# Design review: an antibody Fv against a Bacteroidales winged helix-turn-helix protein

The starting design is a 230-residue antibody Fv set against a winged helix-turn-helix domain-containing protein from Bacteroidales.

Starting design: VH: QVQLVQSGAEVKKPGSSVKVSCKASGGTARYPYFSWVRQAPGQGLEWMGRILTLLGVTNYAQKFQGRVTITADKSTSTAYMELSSLRSEDTAVYYCARTDLGRRRSKGGLAYWGQGTLVTVSS VL: DIQMTQSPSSVSASVGDRVTITCRASQGISNRLAWYQQTPGKAPKLLIYAASSLESGVPSRFSGSGSGTDFTLTISSLQPEDFATYYCQQHASVPSTFGPGTKVDIK

Target: MIKSDIGINAGVIWQLLSEKGQIFIVELAELTRYSDFHLALALGWLAREDKIRFEYIDGDLYAKLNQLSSEMYY

Co-folded model of the target and the binder:
Amino acid sequence: MIKSDIGINAGVIWQLLSEKGQIFIVELAELTRYSDFHLALALGWLAREDKIRFEYIDGDLYAKLNQLSSEMYY
Amino acid sequence: QVQLVQSGAEVKKPGSSVKVSCKASGGTARYPYFSWVRQAPGQGLEWMGRILTLLGVTNYAQKFQGRVTITADKSTSTAYMELSSLRSEDTAVYYCARTDLGRRRSKGGLAYWGQGTLVTVSS
Amino acid sequence: DIQMTQSPSSVSASVGDRVTITCRASQGISNRLAWYQQTPGKAPKLLIYAASSLESGVPSRFSGSGSGTDFTLTISSLQPEDFATYYCQQHASVPSTFGPGTKVDIK
């Protein structure tokens, strides 16, 4: 597993979230076909960058764009 | 068809721990929730906690926080519930149960139940 | 945490009767409510999910209604096998919680 691959996977997830706003984490696993391990690393990358947060919605865990990350950054 | 088979009955002393297993067979869900629910003799159902097998995300009822640990082994399709610092009021039947997931959310409800495991805590 | 209450705590009824059981949540749970039947010595059985959706294999005499905070389970014509305890459960919020149960006894 290479650091650049984690960044690429994070970019894919971020693009999906940019389109949908929020995604159930199991749906993310299904859409990306990433292993649990690779999904966790990519989500961790985005969370470290403060681009996403995790939230329970009606009892299910979602990944969601941060208010700050929905702004365009240079 | 999903079947949940739990480990056998246990008799424990106060202050000890118990670990109950729940093996799932059948079904096609990739990332189920496994929930643990207990029922003391003559009492209602009490939700203890759950694990989503994706990433091992757990949630516990506050009453059990610090005493309960729920884990899963995806390679064997088995969930575990460990309860520590046992007291006589922990005497109960312990059930595992499973919720299937839909595409964009859980379907809700505990559709599959194990047979239950009696844990008796006595001195 | 969301508190769940049920009413009545018990009911005595005859075969053929219509039985109505209510469940109330301390805050809104949309339709994230399930109903269970439990006979003595057995695990609970899911009857209704999503407040009103009938689980596969459950007889059509069972129905659920409601949303938000107030929910109802109805048995349109009670059968001998329906004498059991019924529980509601919310799963809109973590931790999930059950109601205290409603025992349906033969009169």

Numbering is sequential along each chain. Binder residues are marked VH or VL, and unmarked residues are the target's. All structures and effects on binding come from computational prediction, not measurement.

CDR-H2 lies against the target's helices, where VH L52, L54 and L55 together cover I25, V26, A29, D36, L39 and A40. VH Y31 hydrogen-bonds to D36, framework residue VH K74 forms a salt bridge with it, and VH L101 rests on F24 and V26. Both chains also meet the target's Y56 to L61 segment, largely through hydrogen bonds.

## Round 1: VH R50N

Following VH R50N, the complex is predicted to be far less stable. In the baseline, this CDR-H2 arginine hydrogen-bonds to the backbone of G59. Asparagine is probably too short to reach, though the variant cannot be placed reliably enough to check.

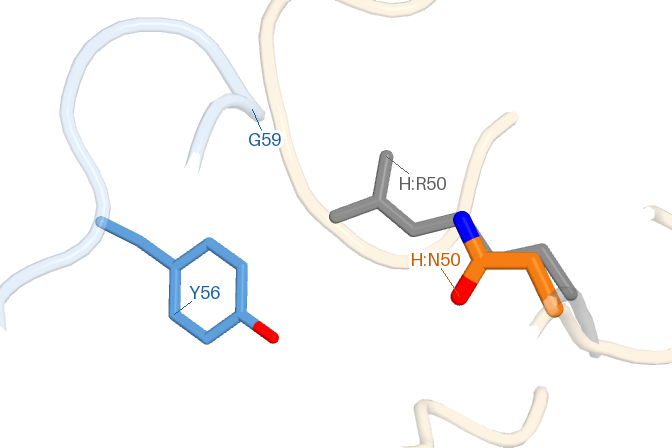
VH R50N near Y56 and G59, with the old side chain gray, the new one orange and target residues blue. In every panel, a dashed line is a polar contact in that particular model; the text goes by what most predictions agree on, which may be fewer bonds.

## Round 2: VH R50N, VH L101W and VH R105Y

This combination appears to impair predicted binding severely, and no dependable pose emerges. In CDR-H3, bulky aromatics replace VH L101, which lies on F24 and V26, and VH R105, which grazes F24, D60 and Y62. VH R50N is very damaging alone, so the aromatics cannot be judged.

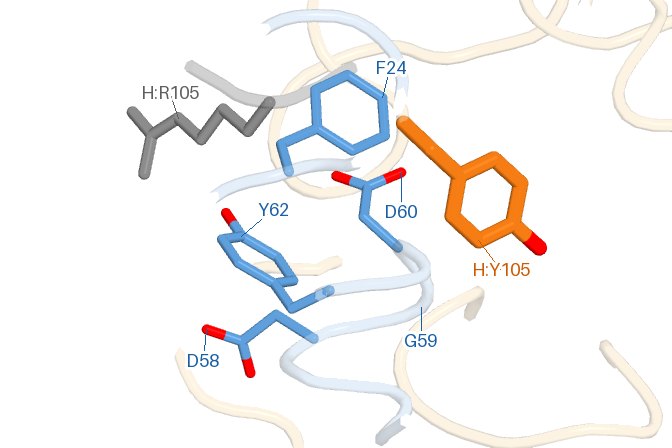
VH R105Y laid onto the baseline pose, near F24, D58, G59, D60 and Y62.

## Round 3: VH R103N

Predicted binding under VH R103N is impaired. Neither residue makes a lasting target contact from this CDR-H3 position, yet VH L54 loses A29 and VH S106 loses its hydrogen bond to D60. The effect may be indirect, through loop shape or the loss of positive charge near an acidic surface.

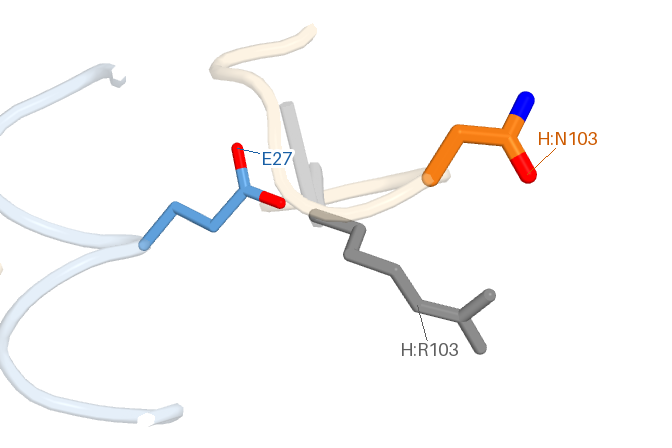
VH R103N, shown with E27.

## Round 4: VH R104G

VH R104G — predicted call: better. The CDR-H3 arginine has no steady partner, while the glycine brushes F24, E27 and Y62, and neighboring VH R105 gains a salt bridge with D58. Glycine's flexibility may let the loop settle closer to the target. The edit enters the baseline.

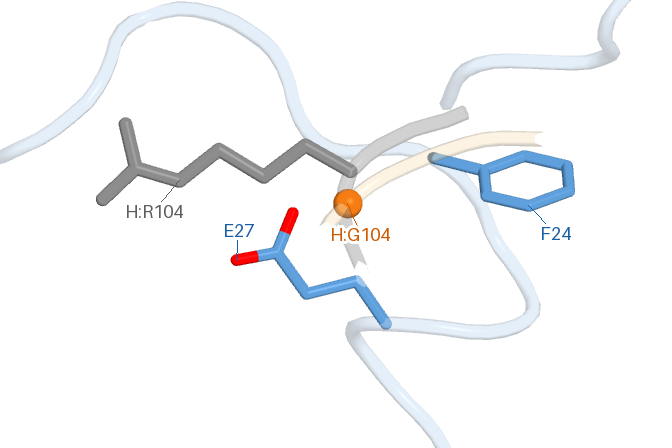
VH R104G, shown with F24 and E27.

## Round 5: VL H91N

In the model, VL H91N renders the binder less sticky toward the target. Both residues only skim D58 and G59 from CDR-L3, and the contacts that change are in CDR-H3. VH L101 leaves F24 and V26, and VH R105 trades its salt bridge with D58 for one with E27. The histidine may help position that neighboring loop.

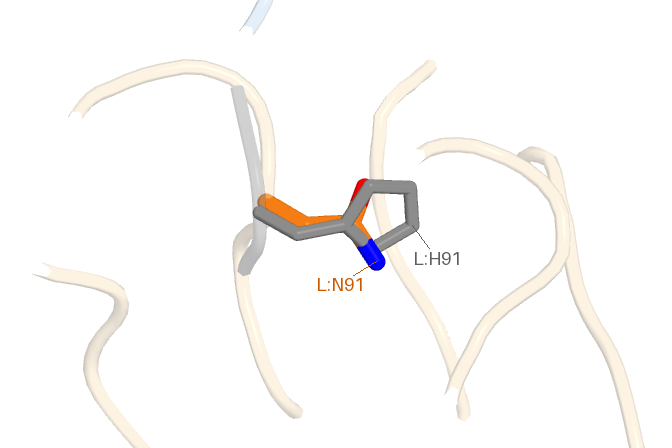
VL H91N, with no target residue close enough to draw.

## Round 6: VH L54I, VL R32K and VL A92M

This set is worth a look, because it greatly impairs predicted binding. VH I54 covers the same five residues as the leucine, and VL M92 keeps the backbone bond to G59 while adding contact with D58. In CDR-L1, VL R32 hydrogen-bonds to the D58 backbone and pairs with D60, whereas the lysine pairs only with D58. VH L52 also loses V26 and gains L61. Losing arginine's two-point hold may matter, but no edit is isolated.

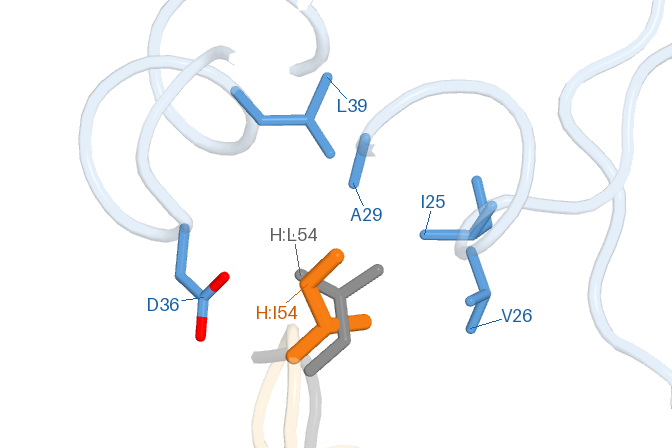
VH L54I among I25, V26, A29, D36 and L39.

## Round 7: VH L55F, VH V57I and VL A92G

Following these edits, the modelled complex is more stable. Where VH L55 rests on A40 alone, the phenylalanine spreads across D36, L39, A40 and L43. VH I57 meets L61 more lightly than the valine does, VL G92 keeps the backbone bond to G59, and VH L54 gives up A29 and L39. A broad ring on a largely nonpolar helix face is a plausible source of the gain, though it is not tested alone. All three edits enter the baseline.

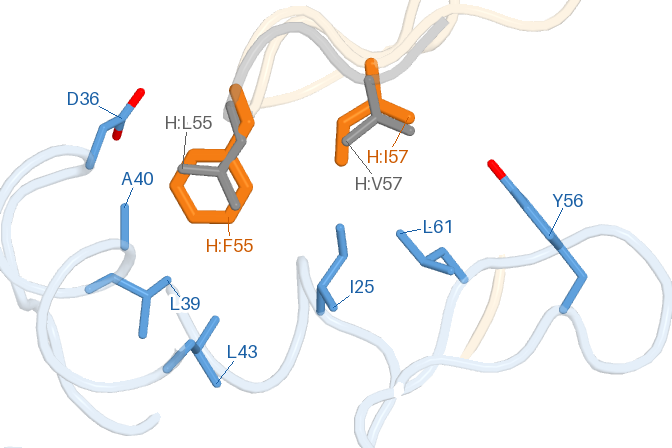
VH L55F and VH V57I with I25, D36, L39, A40, L43, Y56 and L61.

## Round 8: VL S30N

VL S30N appears to have essentially no effect on predicted binding. The CDR-L1 serine hardly reaches D58, whereas asparagine hydrogen-bonds to it. Elsewhere, VH R30 comes close to the like-charged R33. The two changes may cancel, or the new bond may be worth little more than one to water. The baseline keeps serine.

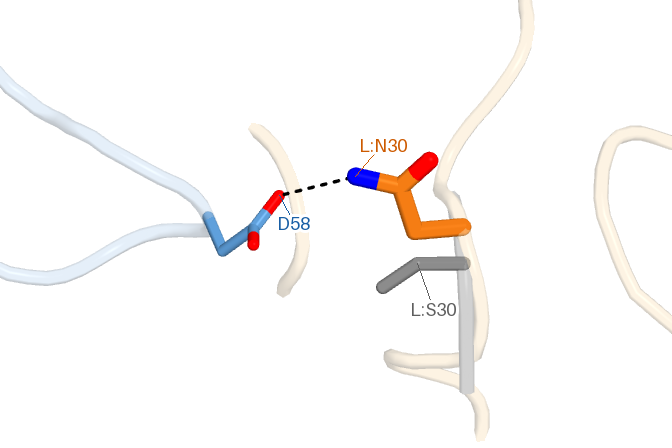
VL S30N beside D58.

## Round 9: VH Y31A, VH G104L and VH R105V

Computed binding under these edits is severely impaired, and the binder's placement becomes uncertain. In the baseline, VH Y31 of CDR-H1 lies against V26, A29 and D36 and hydrogen-bonds to D36. The VH G104 backbone bonds to Y62, and VH R105 pairs with D58. The edits remove a ring, a flexible point and a charge together, and any of these could contribute.

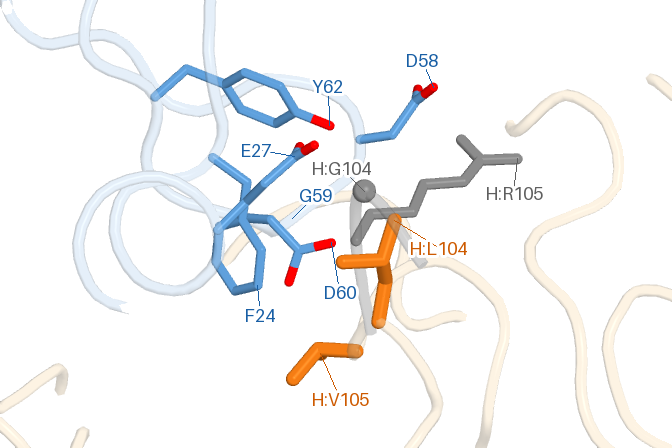
VH G104L and VH R105V laid onto the baseline pose, near F24, E27, D58, G59, D60 and Y62.

## Round 10: VH F55N, VH S106K and VL R32Q

These three edits — predicted call: far worse. With no trustworthy pose, only the old contacts offer clues. Asparagine is unlikely to match VH F55 on the nonpolar helix face, lysine may crowd the spot where VH S106 hydrogen-bonds to D60, and glutamine cannot form the VL R32 salt bridge with D60.

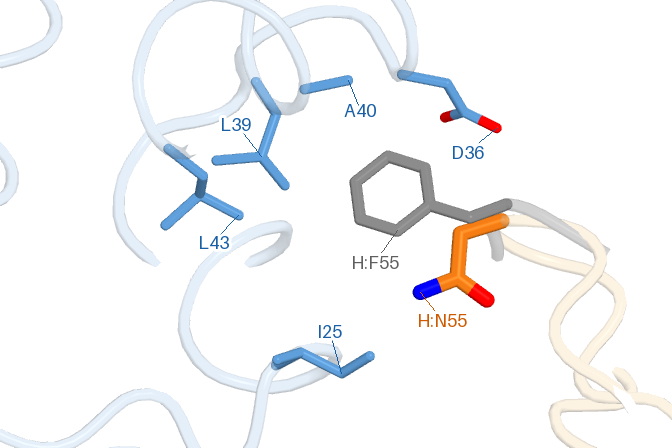
VH F55N laid onto the baseline pose, near I25, D36, L39, A40 and L43.

## Round 11: VH L54M

VH L54M is expected to render the binder less sticky toward the target. Leucine contacts I25, V26 and D36, while methionine keeps the first two and exchanges D36 for A29 and L39. These contacts do not explain the decline, though the more flexible methionine may cost more to hold in place.

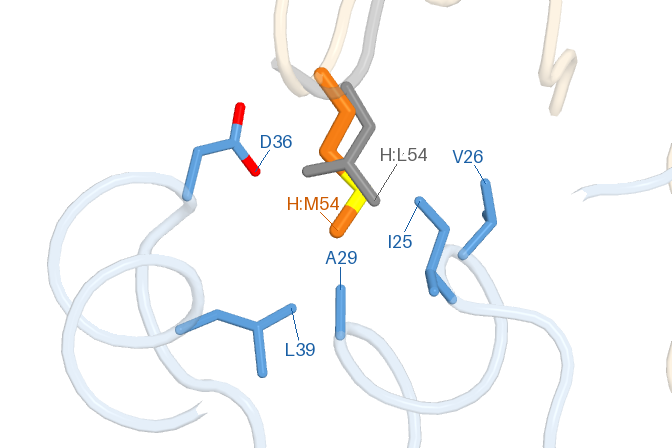
VH L54M among I25, V26, A29, D36 and L39.

## Round 12: VH Y31R, VH L101I and VL S30D

This combination merits a look, because it impairs modelled binding. VH R31 keeps V26 and A29 and forms salt bridges with E30 and D36. VH I101 rests on F24 instead of V26, VL D30 puts a negative charge beside D58, and VH G104 loses its bond to Y62. Repulsion and altered packing may outweigh the new salt bridges, but the effects cannot be separated.

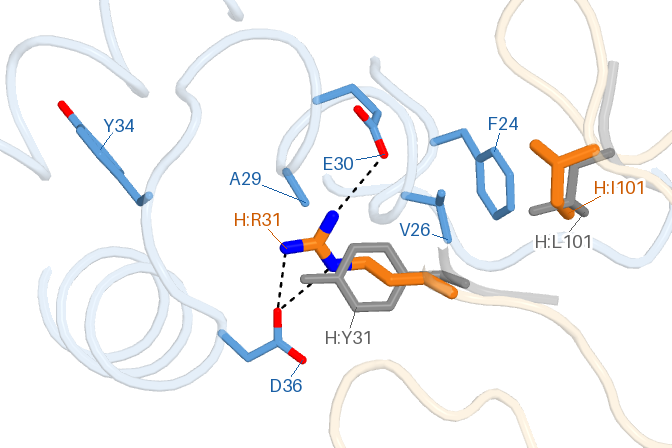
VH Y31R and VH L101I with F24, V26, A29, E30, Y34 and D36.

## Round 13: VH L54N

Following VH L54N, the complex is predicted to be far less stable. Asparagine hydrogen-bonds to D36 but abandons I25 and V26. Its neighbors lose packing too: VH Y31 with D36, VH L52 with V26 and VH F55 with L43. A polar bond seems a poor exchange for covering this hydrophobic patch.

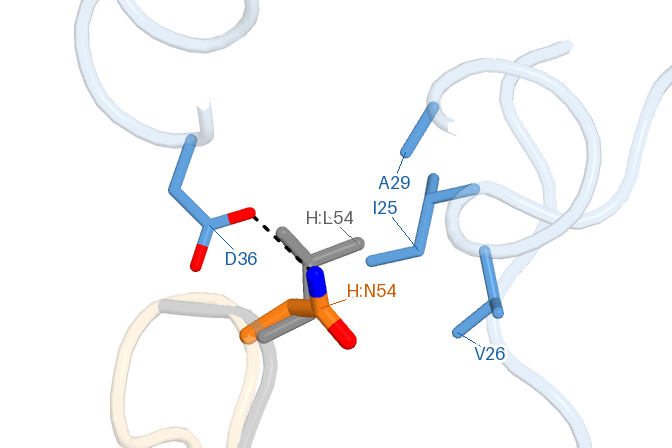
VH L54N among I25, V26, A29 and D36.

## Round 14: VH L52Y

VH L52Y appears to weaken predicted binding sharply. The CDR-H2 leucine sits on I25 and V26, while the tyrosine variant finds no well-defined position on the target. The larger, rigid ring probably does not fit there.

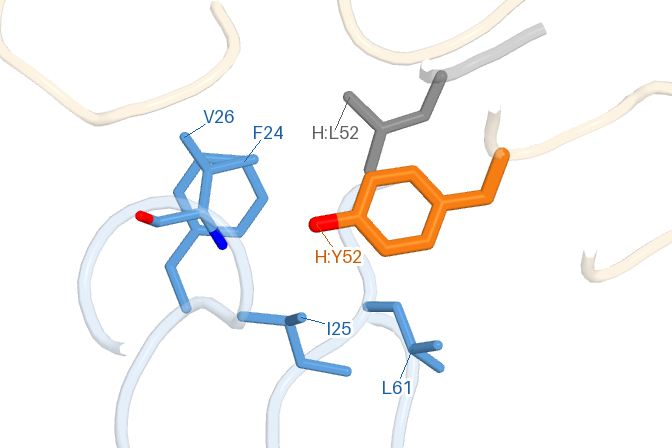
VH L52Y with F24, I25, V26 and L61.

## Round 15: VH L52I, VH L54I and VH F55L

Predicted binding under these CDR-H2 edits is impaired. VH I52 moves from I25 and V26 to L61, VH I54 holds V26 and A29 but drops I25 and D36, and VH L55 reaches only I25 and A40. VH Y31 also loses its hold on D36. All three positions stay hydrophobic, which suggests that shape and size matter as well.

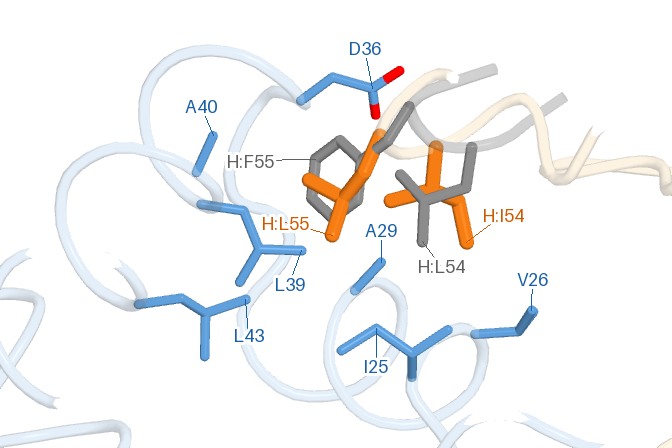
VH F55L and VH L54I with I25, V26, A29, D36, L39, A40 and L43.

## Round 16: VH L54F, VH L101I and VH S106F

This set — computed call: far worse. No reliable pose results. One ring replaces VH L54 against I25, V26 and D36, another removes the VH S106 hydroxyl that bonds to D60, and VH L101 changes shape next to V26. Crowding is plausible, but cannot be assigned to one edit.

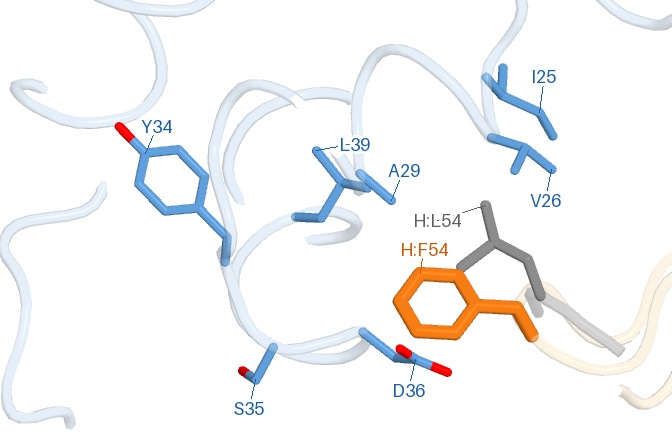
VH L54F laid onto the baseline pose, near I25, V26, A29, Y34, S35, D36 and L39.

## Round 17: VH P32A

In the model, VH P32A renders the binder stickier toward the target. Neither residue keeps a target contact from this CDR-H1 position. However, VH R30 gains a hydrogen bond to the A29 backbone, VH L54 regains L39 and VH F55 adds I25. CDR-H3 gives up the VH R105 salt bridge with D58 and the backbone bonds from VH G104 to Y62 and VH S106 to D60. Removing proline's constraint may let CDR-H1 and CDR-H2 sit better on the helices. The edit enters the baseline.

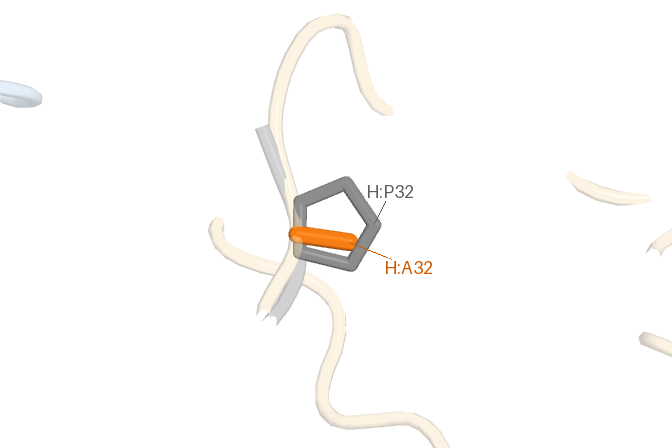
VH P32A, with no target residue close enough to draw.

## The resulting design

The best design carries VH P32A, VH L55F, VH V57I, VH R104G and VL A92G. It is predicted to bind far better than the start, and its interface is modelled with confidence.

Final design: VH: QVQLVQSGAEVKKPGSSVKVSCKASGGTARYAYFSWVRQAPGQGLEWMGRILTLFGITNYAQKFQGRVTITADKSTSTAYMELSSLRSEDTAVYYCARTDLGRGRSKGGLAYWGQGTLVTVSS VL: DIQMTQSPSSVSASVGDRVTITCRASQGISNRLAWYQQTPGKAPKLLIYAASSLESGVPSRFSGSGSGTDFTLTISSLQPEDFATYYCQQHGSVPSTFGPGTKVDIK

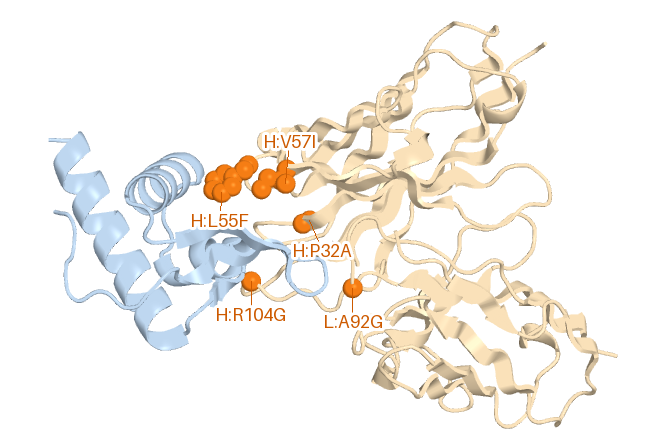
The whole final complex, with the target pale blue, the binder pale orange and side chains that differ from the start as orange spheres.

## What this target wants from a binder

The predictions favor closely fitted hydrophobic cover on the helices: leucines at VH 52 and VH 54 over I25 and V26, and, on the evidence of combined edits, phenylalanine at VH 55 over L39, A40 and L43. Beside them, VH Y31 and VH K74 give D36 polar partners, and VH L101 covers F24 and V26.

Around the target's acidic loop, they favor hydrogen-bond donors and positive charge. The clearest case is VH R50 reaching the G59 backbone. The best design also keeps VL R32 on D58, VH Y33 on D60, VH N59 and VL V94 on Y56, and the VL G92 backbone on G59.

Positions with little direct contact count too, probably through loop shape, with VH A32, VH R103, VH G104 and VL H91 each preferred in a single-edit comparison. The predictions argue against shortening VH R50 to asparagine, placing tyrosine at VH 52, or using methionine or asparagine at VH 54. Above all, they discourage giving up hydrophobic cover on I25 and V26 for an extra polar bond.